# Tuning an antibody against a Corynebacterium DUF2283 protein

The target is a DUF2283 domain-containing protein from Corynebacterium.

Target sequence: MNFEYDPEADAAYLTLTQSGVLPEQQISAITTEGMEGEIEIDVDENGKVIGIEFVNASLILPSDFLKKSNRIS

Starting antibody Fv, with heavy chain (HC) and light chain (LC) each numbered sequentially: VH: QVQLQQSGPRLVRPSQTLSLTCAISGDPDSSGRQAYSWIRQSPSRGLEWLGRTISGRTWRNEYAVSVKSRITVNPDTSRNQFTLQLNSVTPEDTALYYCARENNPGRNQRLEYWGQGTLVTVSS VL: QSALTQPASVSGSPGQSITISCTGTSSDDVDMDYVTWYQQHPDKAPKVLLYYASRRPSGVSSRFSGSKSGNTASLTISGLQAEDQADYHCSSYKGFFRLVFGGGTKLTVL

Co-folded model of the target and the binder:
Amino acid sequence: MNFEYDPEADAAYLTLTQSGVLPEQQISAITTEGMEGEIEIDVDENGKVIGIEFVNASLILPSDFLKKSNRIS
Amino acid sequence: QVQLQQSGPRLVRPSQTLSLTCAISGDPDSSGRQAYSWIRQSPSRGLEWLGRTISGRTWRNEYAVSVKSRITVNPDTSRNQFTLQLNSVTPEDTALYYCARENNPGRNQRLEYWGQGTLVTVSS
Amino acid sequence: QSALTQPASVSGSPGQSITISCTGTSSDDVDMDYVTWYQQHPDKAPKVLLYYASRRPSGVSSRFSGSKSGNTASLTISGLQAEDQADYHCSSYKGFFRLVFGGGTKLTVL
């Protein structure tokens, strides 16, 4: 399980698989009132959740958690 | 069948703003994330991604570092269009400009649908 | 300078197989799992041939195949035909959103 943060995009991604499994579908625009971003869920060809994207990550994730993430440029 | 139709001037003078419009028709699926990009092509640089706009709670933009200080992409959902504005152009901005739509989903971000291209010359 | 490197040109004869490479630089963290190959005929917009390095959209001939190994993706065109003469571009992403293109490869069918 690998969590990555791209500060230029302000997006983060949780990878749930170690293999090169690729997304086929996405559940998108998951948000609620008071949440200043959204979540996207990647699903593979077998119906398994393989990743979770956090859009406007600095606004919807705890700052302490985000500081521990692997950063990408 | 998503179709992208471009319009805008073909000649722009140095220091002016290049403005192009991309009209979208035939939207096949509105349940997912929609993302639209501007790309340009020149003999010296090949294909160069300039930036995109992405649907969501509000539309958001992401820009290439090389043009970030000069570029704006504006969605116009009421007219089913987006525009590119590139400020302070120089002859180095002369290129064939394309708009394109990503074929969702998620990390499957390929440019499936392209406009016809607009050759823009920046010259005095 | 480009995060993805392609040969400038390749050539082949009708019926032969040819391969076009697309190599990422290790310092740019380009994800080769997300390589897309585009075919571009003169005066036309690029068209997707392959995505996810090797997956073929419906309507694209099985003569086009892709693979990757390490930091290099490869497009193979088998049974080369005259209409395959075109420019070929690879793309991927730096990070999650910064689309990058290779320099393009001109394929000449002799």

All structures and outcomes here are computed predictions, not laboratory measurements.

## Candidate 1

In CDR-L2, the LC changes Y to F at position 52 and R to E at position 55. LC Y52 rests against target L22 and P23 and hydrogen-bonds to the P23 backbone, while LC R55 forms a salt bridge with target E24.

Predicted binding is essentially unchanged, and the starting design remains the parent sequence. LC F52 lies along target G20, V21 and L22, and LC E55 also meets L22. This contact may offset the lost polar bonds.

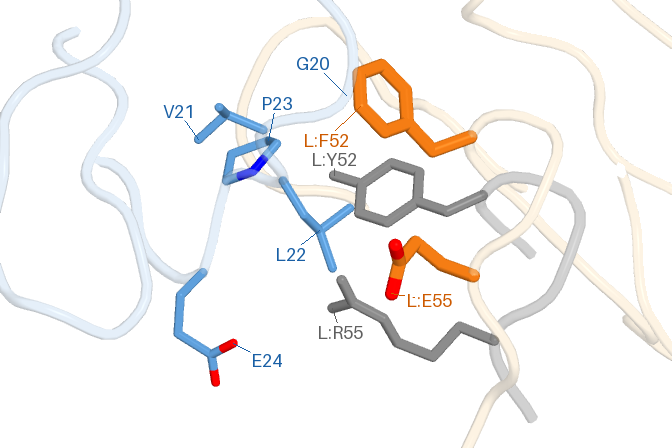
LC Y to F at position 52 and R to E at position 55 are shown near target L22 to E24, with old side chains gray, new ones orange and target residues blue. In every panel, a dashed line is a polar contact in that particular model; the text goes by what most predictions agree on, which may be fewer bonds.

## Candidate 2

HC R60, which touches target V55 from CDR-H2, becomes L. The LC again changes Y to F at position 52, beside target L22 and P23.

The pair underperforms in silico and is dropped. No reliable binding arrangement emerges. Since LC F52 is tolerated in candidate 1, suspicion falls on HC position 60, whose positive charge may suit this acidic target.

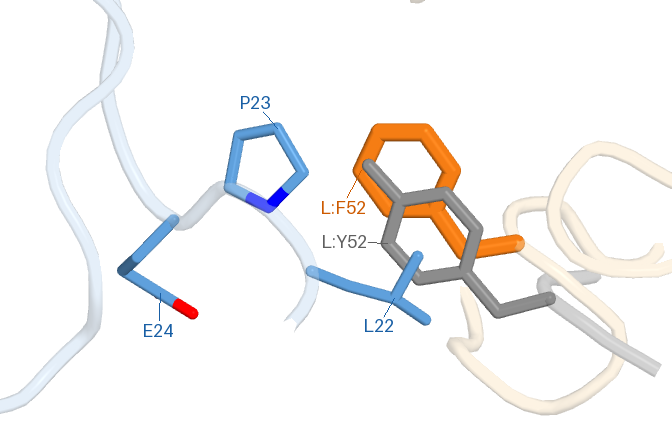
LC Y to F at position 52 appears beside target L22, P23 and E24.

## Candidate 3

The HC changes R to G at position 33 and R to S at position 57, and the LC changes R to P at position 98. HC R33 pairs with target E53, and HC R57 hydrogen-bonds to target M35 and E38. LC R98 bridges to target D6 and E8 and bonds to the S73 backbone.

Predicted binding is reduced, so the parent sequence stays. The antibody shifts: HC G33 and S57 only graze the target, and LC P98 makes no lasting contact. New contacts from HC T58 and R107 apparently cannot replace the salt bridges.

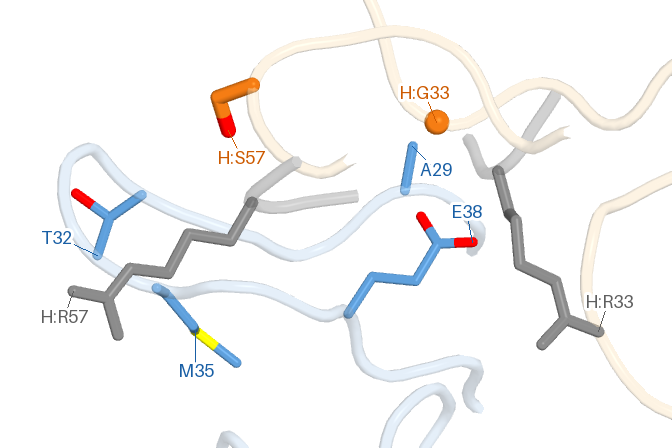
HC R to S at position 57 and R to G at position 33 appear near target A29, M35 and E38, with the old binder overlaid on the new pose.

## Candidate 4

The mutations are HC R to E at position 60, HC R to A at position 107 and LC R to L at position 55. These arginines contact target V55, Y13 and E24, respectively.

The predicted effect is strongly negative, and none is kept. Without a dependable complex, the cause is uncertain, but removing so much positive charge plausibly weakens attraction to an acidic surface.

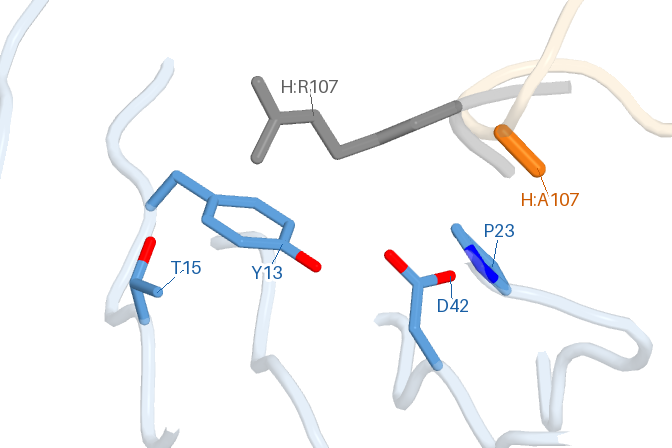
HC R to A at position 107 is overlaid on the parent's pose near target Y13 and D42.

## Candidate 5

The HC changes T to V at position 58 and Q to G at position 109, and the LC changes A to V at position 53. None of the original residues touches the target consistently.

This candidate underperforms in silico and is set aside. The replacements make no steady contact either, yet LC Y34 loses target L22 and LC Y52 loses its bond to target P23. An indirect change in loop shape may be responsible.

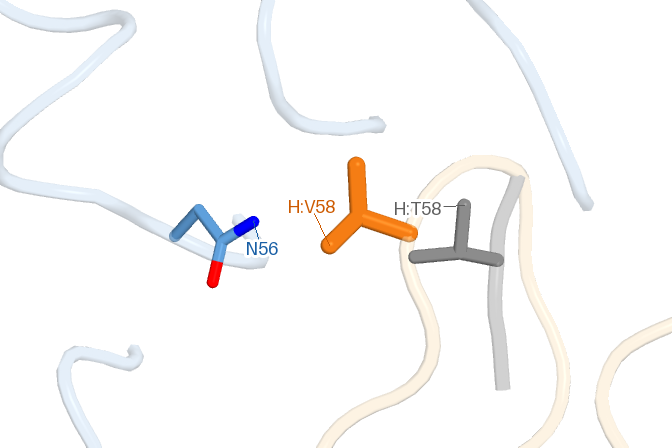
HC T to V at position 58 is shown with target N56.

## Candidate 6

HC P to L at position 105 accompanies LC Y to R at position 52 and LC R to S at position 98. The proline meets target Q25, the tyrosine target L22 and P23, and the arginine target D6, E8 and S73.

Predicted binding is sharply reduced, leaving the parent sequence in place. No trustworthy pose is found. Placing a charge against a nonpolar patch while removing salt bridges could both be costly.

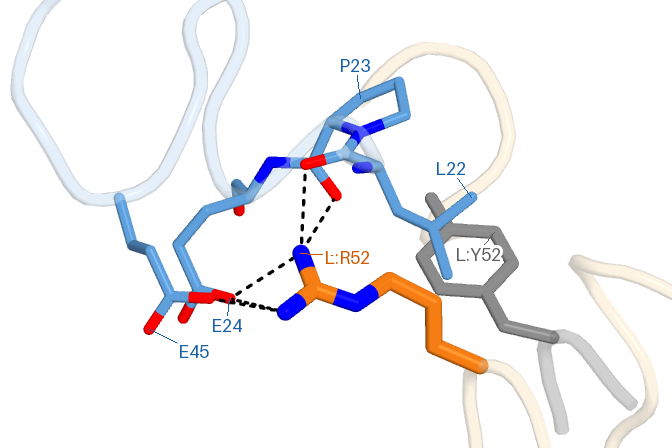
LC Y to R at position 52 appears with target L22, P23, E24 and E45.

## Candidate 7

The HC changes R to N at position 57, which bonds to target M35 and E38, and R to I at position 107, which leans on target Y13.

The predicted effect is about neutral, and neither mutation is carried forward. HC N57 touches target T31 and keeps the bond to E38, which uses the antibody's backbone and so needs no arginine. HC I107 lies along target P23 to Q26, perhaps compensating for leaving Y13.

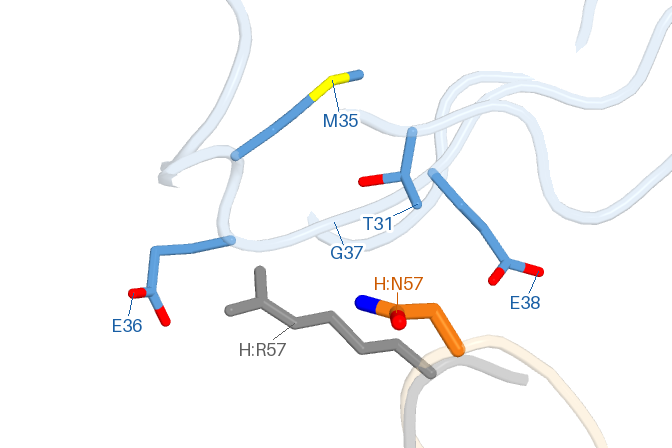
HC R to N at position 57 is shown near target T31, M35 and E38.

## Candidate 8

The HC changes R to W at position 107, against target Y13. The LC changes R to K at position 98, which engages target D6, E8 and S73.

Predicted binding is reduced, and both are discarded. HC W107 hydrogen-bonds to target Y13 and also touches P23 and D42, but LC K98 retains only the bridge to target E8. Lysine may be unable to span the partners that arginine's broad, branched tip reaches, although the tryptophan could share the blame.

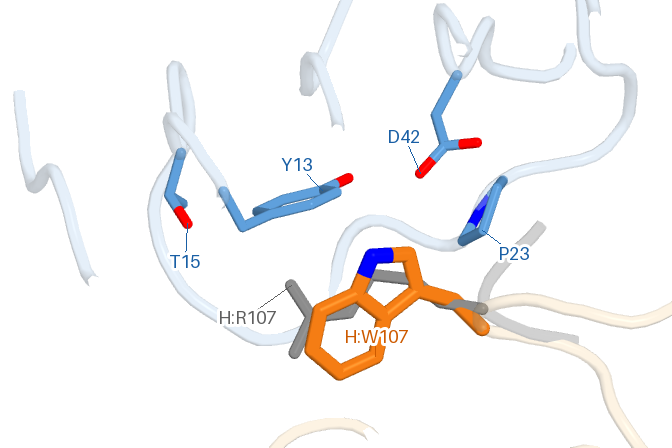
HC R to W at position 107 appears among target Y13, P23 and D42.

## Candidate 9

LC R to K at position 98 returns, with LC Y to I at position 52 and HC R to S at position 107. The original residues contact the target around E8, L22 and Y13, respectively.

The combination underperforms badly in silico and is not retained. It yields no reliable pose to inspect, but disturbing separate parts of the interface together may leave too little support.

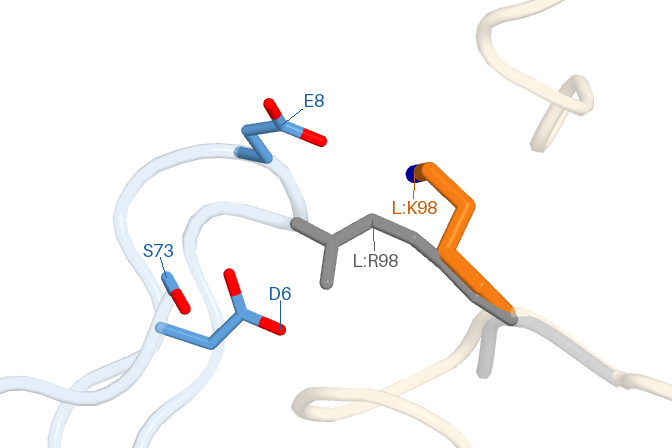
LC R to K at position 98 is overlaid on the parent's pose beside target D6, E8 and S73.

## Candidate 10

The mutations are HC N to Y at position 104, LC Y to P at position 52 and LC G to V at position 95. HC N104 skims target Q26, LC Y52 covers target L22 and P23, and LC G95 brushes target I72.

With predicted binding roughly unchanged, the parent sequence stands. HC Y104 settles against target Q25 and Q26, LC P52 against target L22, and LC V95 against target I72. However, LC F96 and F97 lose target I72 and A9, so gains and losses may cancel.

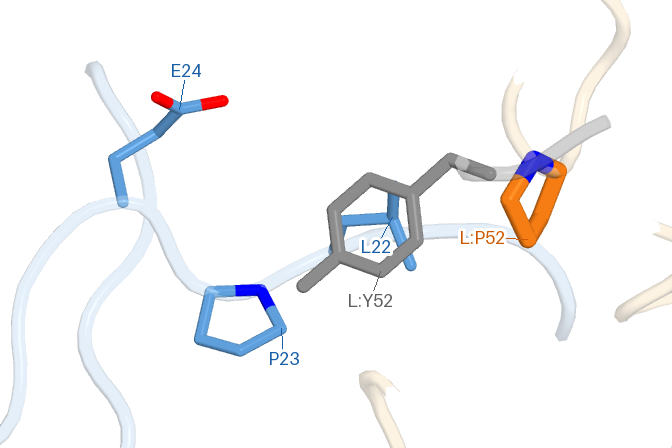
LC Y to P at position 52 is shown with target L22, P23 and E24.

## Candidate 11

The LC changes M to Y at position 32, which has no stable target contact, and F to Y at position 97, which touches target A9 from CDR-L3.

Predicted binding is improved, and this becomes the parent sequence. LC Y97 contacts target A9 and A11 and hydrogen-bonds to E53, while the LC F96 backbone gains a bond to target D6. Tyrosine keeps the ring and adds a hydroxyl suited to a carboxylate. That is the likelier explanation, since LC Y32 stays off the target, but the mutations are not tested separately.

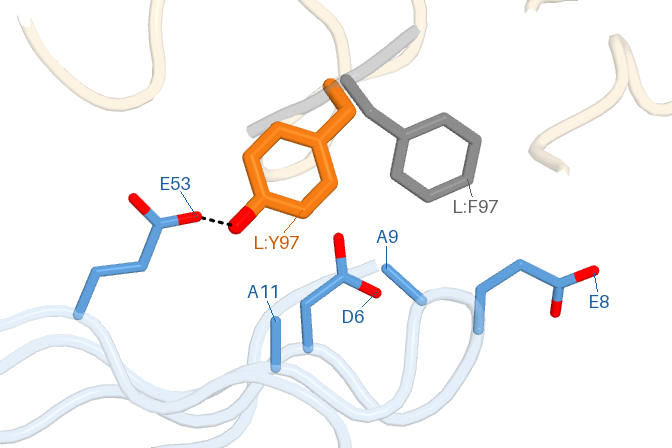
LC F to Y at position 97 appears near target A9, A11 and E53.

## Candidate 12

The HC changes G to K at position 56, which grazes target E38. The LC changes Y to F at position 34, beside target L22, and Y to N at position 97, bonded to target E53.

The predicted effect is markedly negative, and the set is dropped. HC K56 gains a bridge to target E40 and LC F34 meets target P23, but LC N97 reaches only target A9. HC R33 also loses its bridge to target E53, and HC R57 its hydrogen bonds. These losses seem to outweigh the new charge pair.

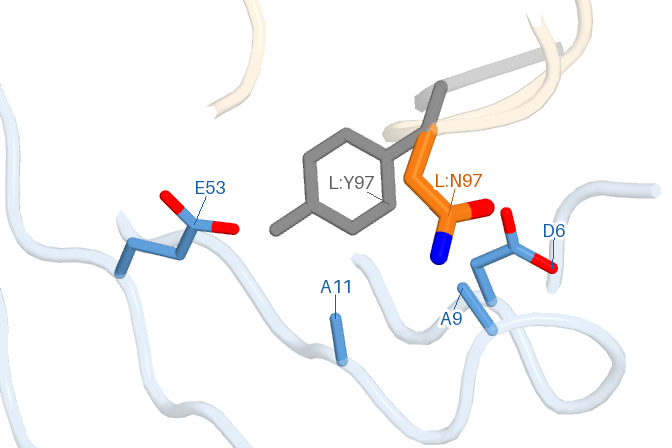
LC Y to N at position 97 is shown with target A9, A11 and E53.

## Candidate 13

The HC changes D to I at position 29, which lacks steady target contact, and G to S at position 56, at the edge of target E38.

This pair underperforms the parent sequence in silico and is not adopted. HC S56 hydrogen-bonds to target E38, but HC P105 loses contact with target P23, E24 and Q25. The contacts do not explain why this other loop is affected.

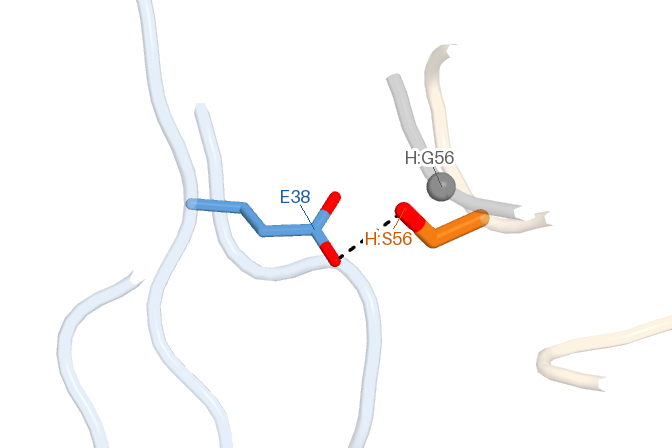
HC G to S at position 56 appears beside target E38.

## Candidate 14

HC R to K at position 33 joins LC Y to E at position 52 and LC F to K at position 96. HC R33 bridges to target E40 and E53, and LC Y52 meets target L22 and P23. LC F96 nestles among target E4, D6, A11, A12, Y13 and I72.

Predicted binding is greatly reduced, so nothing is kept. No credible complex emerges. One likely cost is burying charged groups where aromatic rings covered partly nonpolar surfaces.

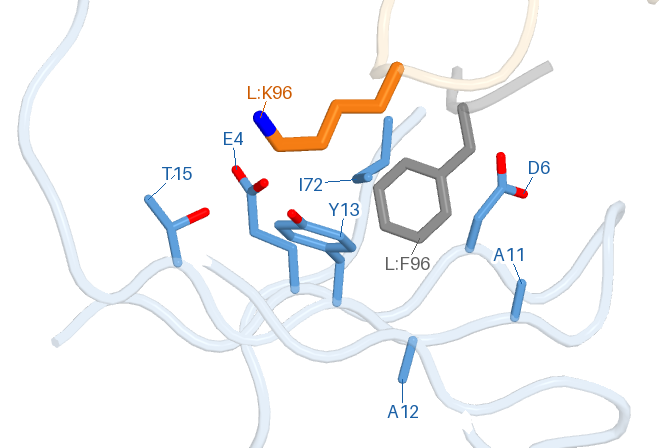
LC F to K at position 96 is shown among target D6, A11, Y13 and I72.

## Candidate 15

The HC changes R to Y at position 57, bonded to target M35 and E38. The LC changes Y to W at position 97, against target A9, A11 and E53.

The predicted effect is negative, and the parent sequence holds. LC W97 still hydrogen-bonds to target E53, and HC Y57 keeps the bond to target E38 but not M35. HC P105 again loses target P23 to Q25, so the bulkier rings may disturb the overall fit.

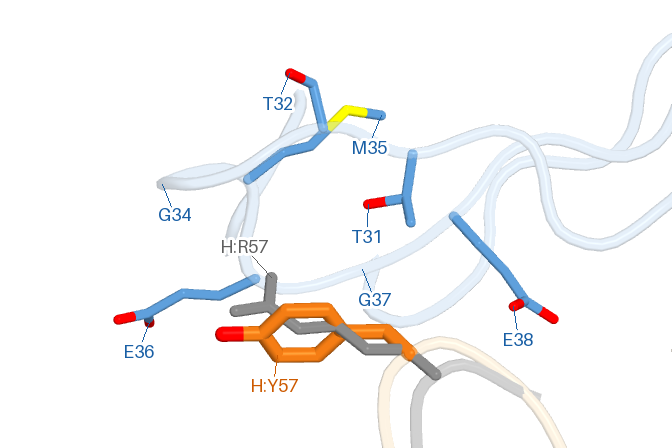
HC R to Y at position 57 appears along target M35 to E38.

## Candidate 16

The HC changes G to A at position 56, near target E38. The LC changes Y to L at position 97 and R to G at position 98, residues that hydrogen-bond to target E53 and S73, respectively.

The candidate heavily underperforms in silico and is discarded. Its placement is uncertain, but neither new LC side chain can hydrogen-bond, which probably loosens CDR-L3's hold.

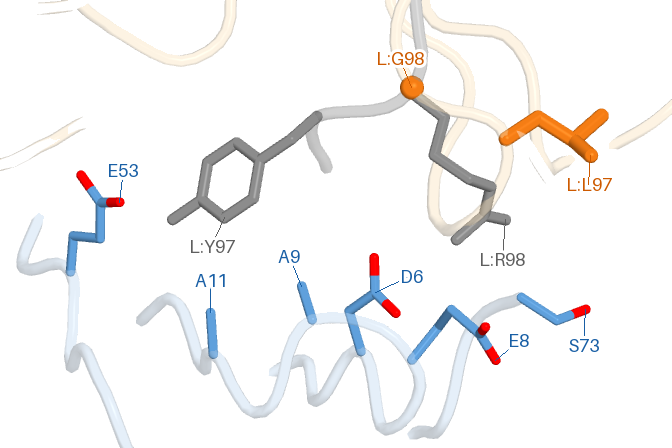
LC Y to L at position 97 and R to G at position 98 are overlaid on the parent's pose near target E8, E53 and S73.

## Candidate 17

In CDR-H2, the HC changes G to S at position 56, R to S at position 57 and R to K at position 60. The glycine brushes target E38, HC R57 bonds to target M35 and E38, and HC R60 touches target V55.

This candidate outperforms the parent sequence in silico and replaces it. HC S56 only skims target E38, HC S57 has no lasting contact, and HC K60 lightly meets target E8 to D10 and N56. The antibody shifts, so that HC R33 trades target E53 for E38 and gains A29, while HC T58 meets target G37. The benefit may come from this reseating, despite lost HC P105 contacts, and no single mutation can be credited.

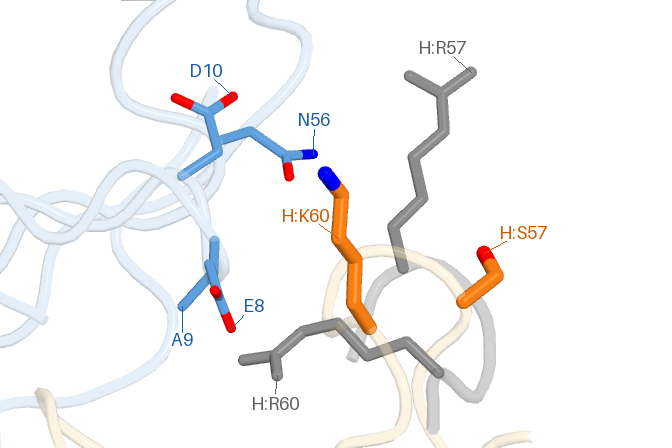
HC R to S at position 57 and R to K at position 60 appear with target E8 to D10 and N56, with the old binder overlaid on the new pose.

## The resulting design

Candidate 17, which also carries the LC mutations of candidate 11, is the best design, with predicted binding greatly improved over the start.

Final sequence: VH: QVQLQQSGPRLVRPSQTLSLTCAISGDPDSSGRQAYSWIRQSPSRGLEWLGRTISSSTWKNEYAVSVKSRITVNPDTSRNQFTLQLNSVTPEDTALYYCARENNPGRNQRLEYWGQGTLVTVSS VL: QSALTQPASVSGSPGQSITISCTGTSSDDVDYDYVTWYQQHPDKAPKVLLYYASRRPSGVSSRFSGSKSGNTASLTISGLQAEDQADYHCSSYKGFYRLVFGGGTKLTVL

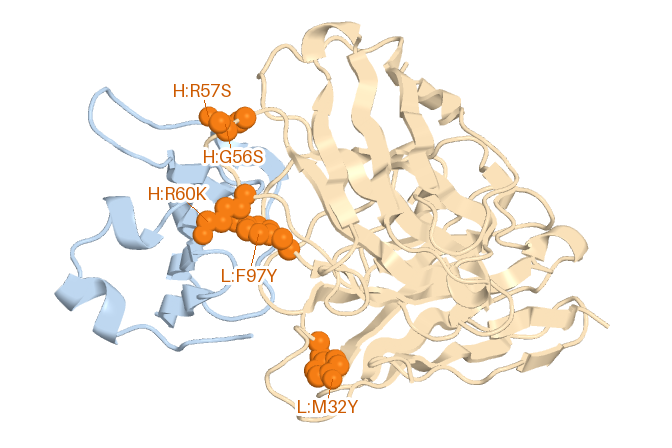
The final complex shows the target in pale blue, the binder in pale orange and side chains that differ from the start as orange spheres.

## What this target wants

The predictions favor an aromatic center in CDR-L3. LC F96 fills the patch around target A11, Y13 and I72, and LC Y97 offers a ring plus a hydrogen bond to target E53. Nearby, HC W59 rests against target E38, E40 and V55.

They also favor positive side chains facing the target's acids: HC R33 at E38 and E40, HC R107 at E4, and LC R98 at E8. Every candidate replacing HC R33 or LC R98 underperforms, even with lysine, though always alongside other mutations. HC position 60 appears to prefer R or K, while HC position 107 tolerates isoleucine in one combination.

The edge at target L22 to E24 is more forgiving: LC Y52 and R55 can be replaced in some combinations, but candidates with a charge at LC position 52 fare poorly. Overall, the predictions argue against removing the CDR-L3 rings, stripping several arginines without compensation, or gaining a local bond at the expense of contacts in other loops.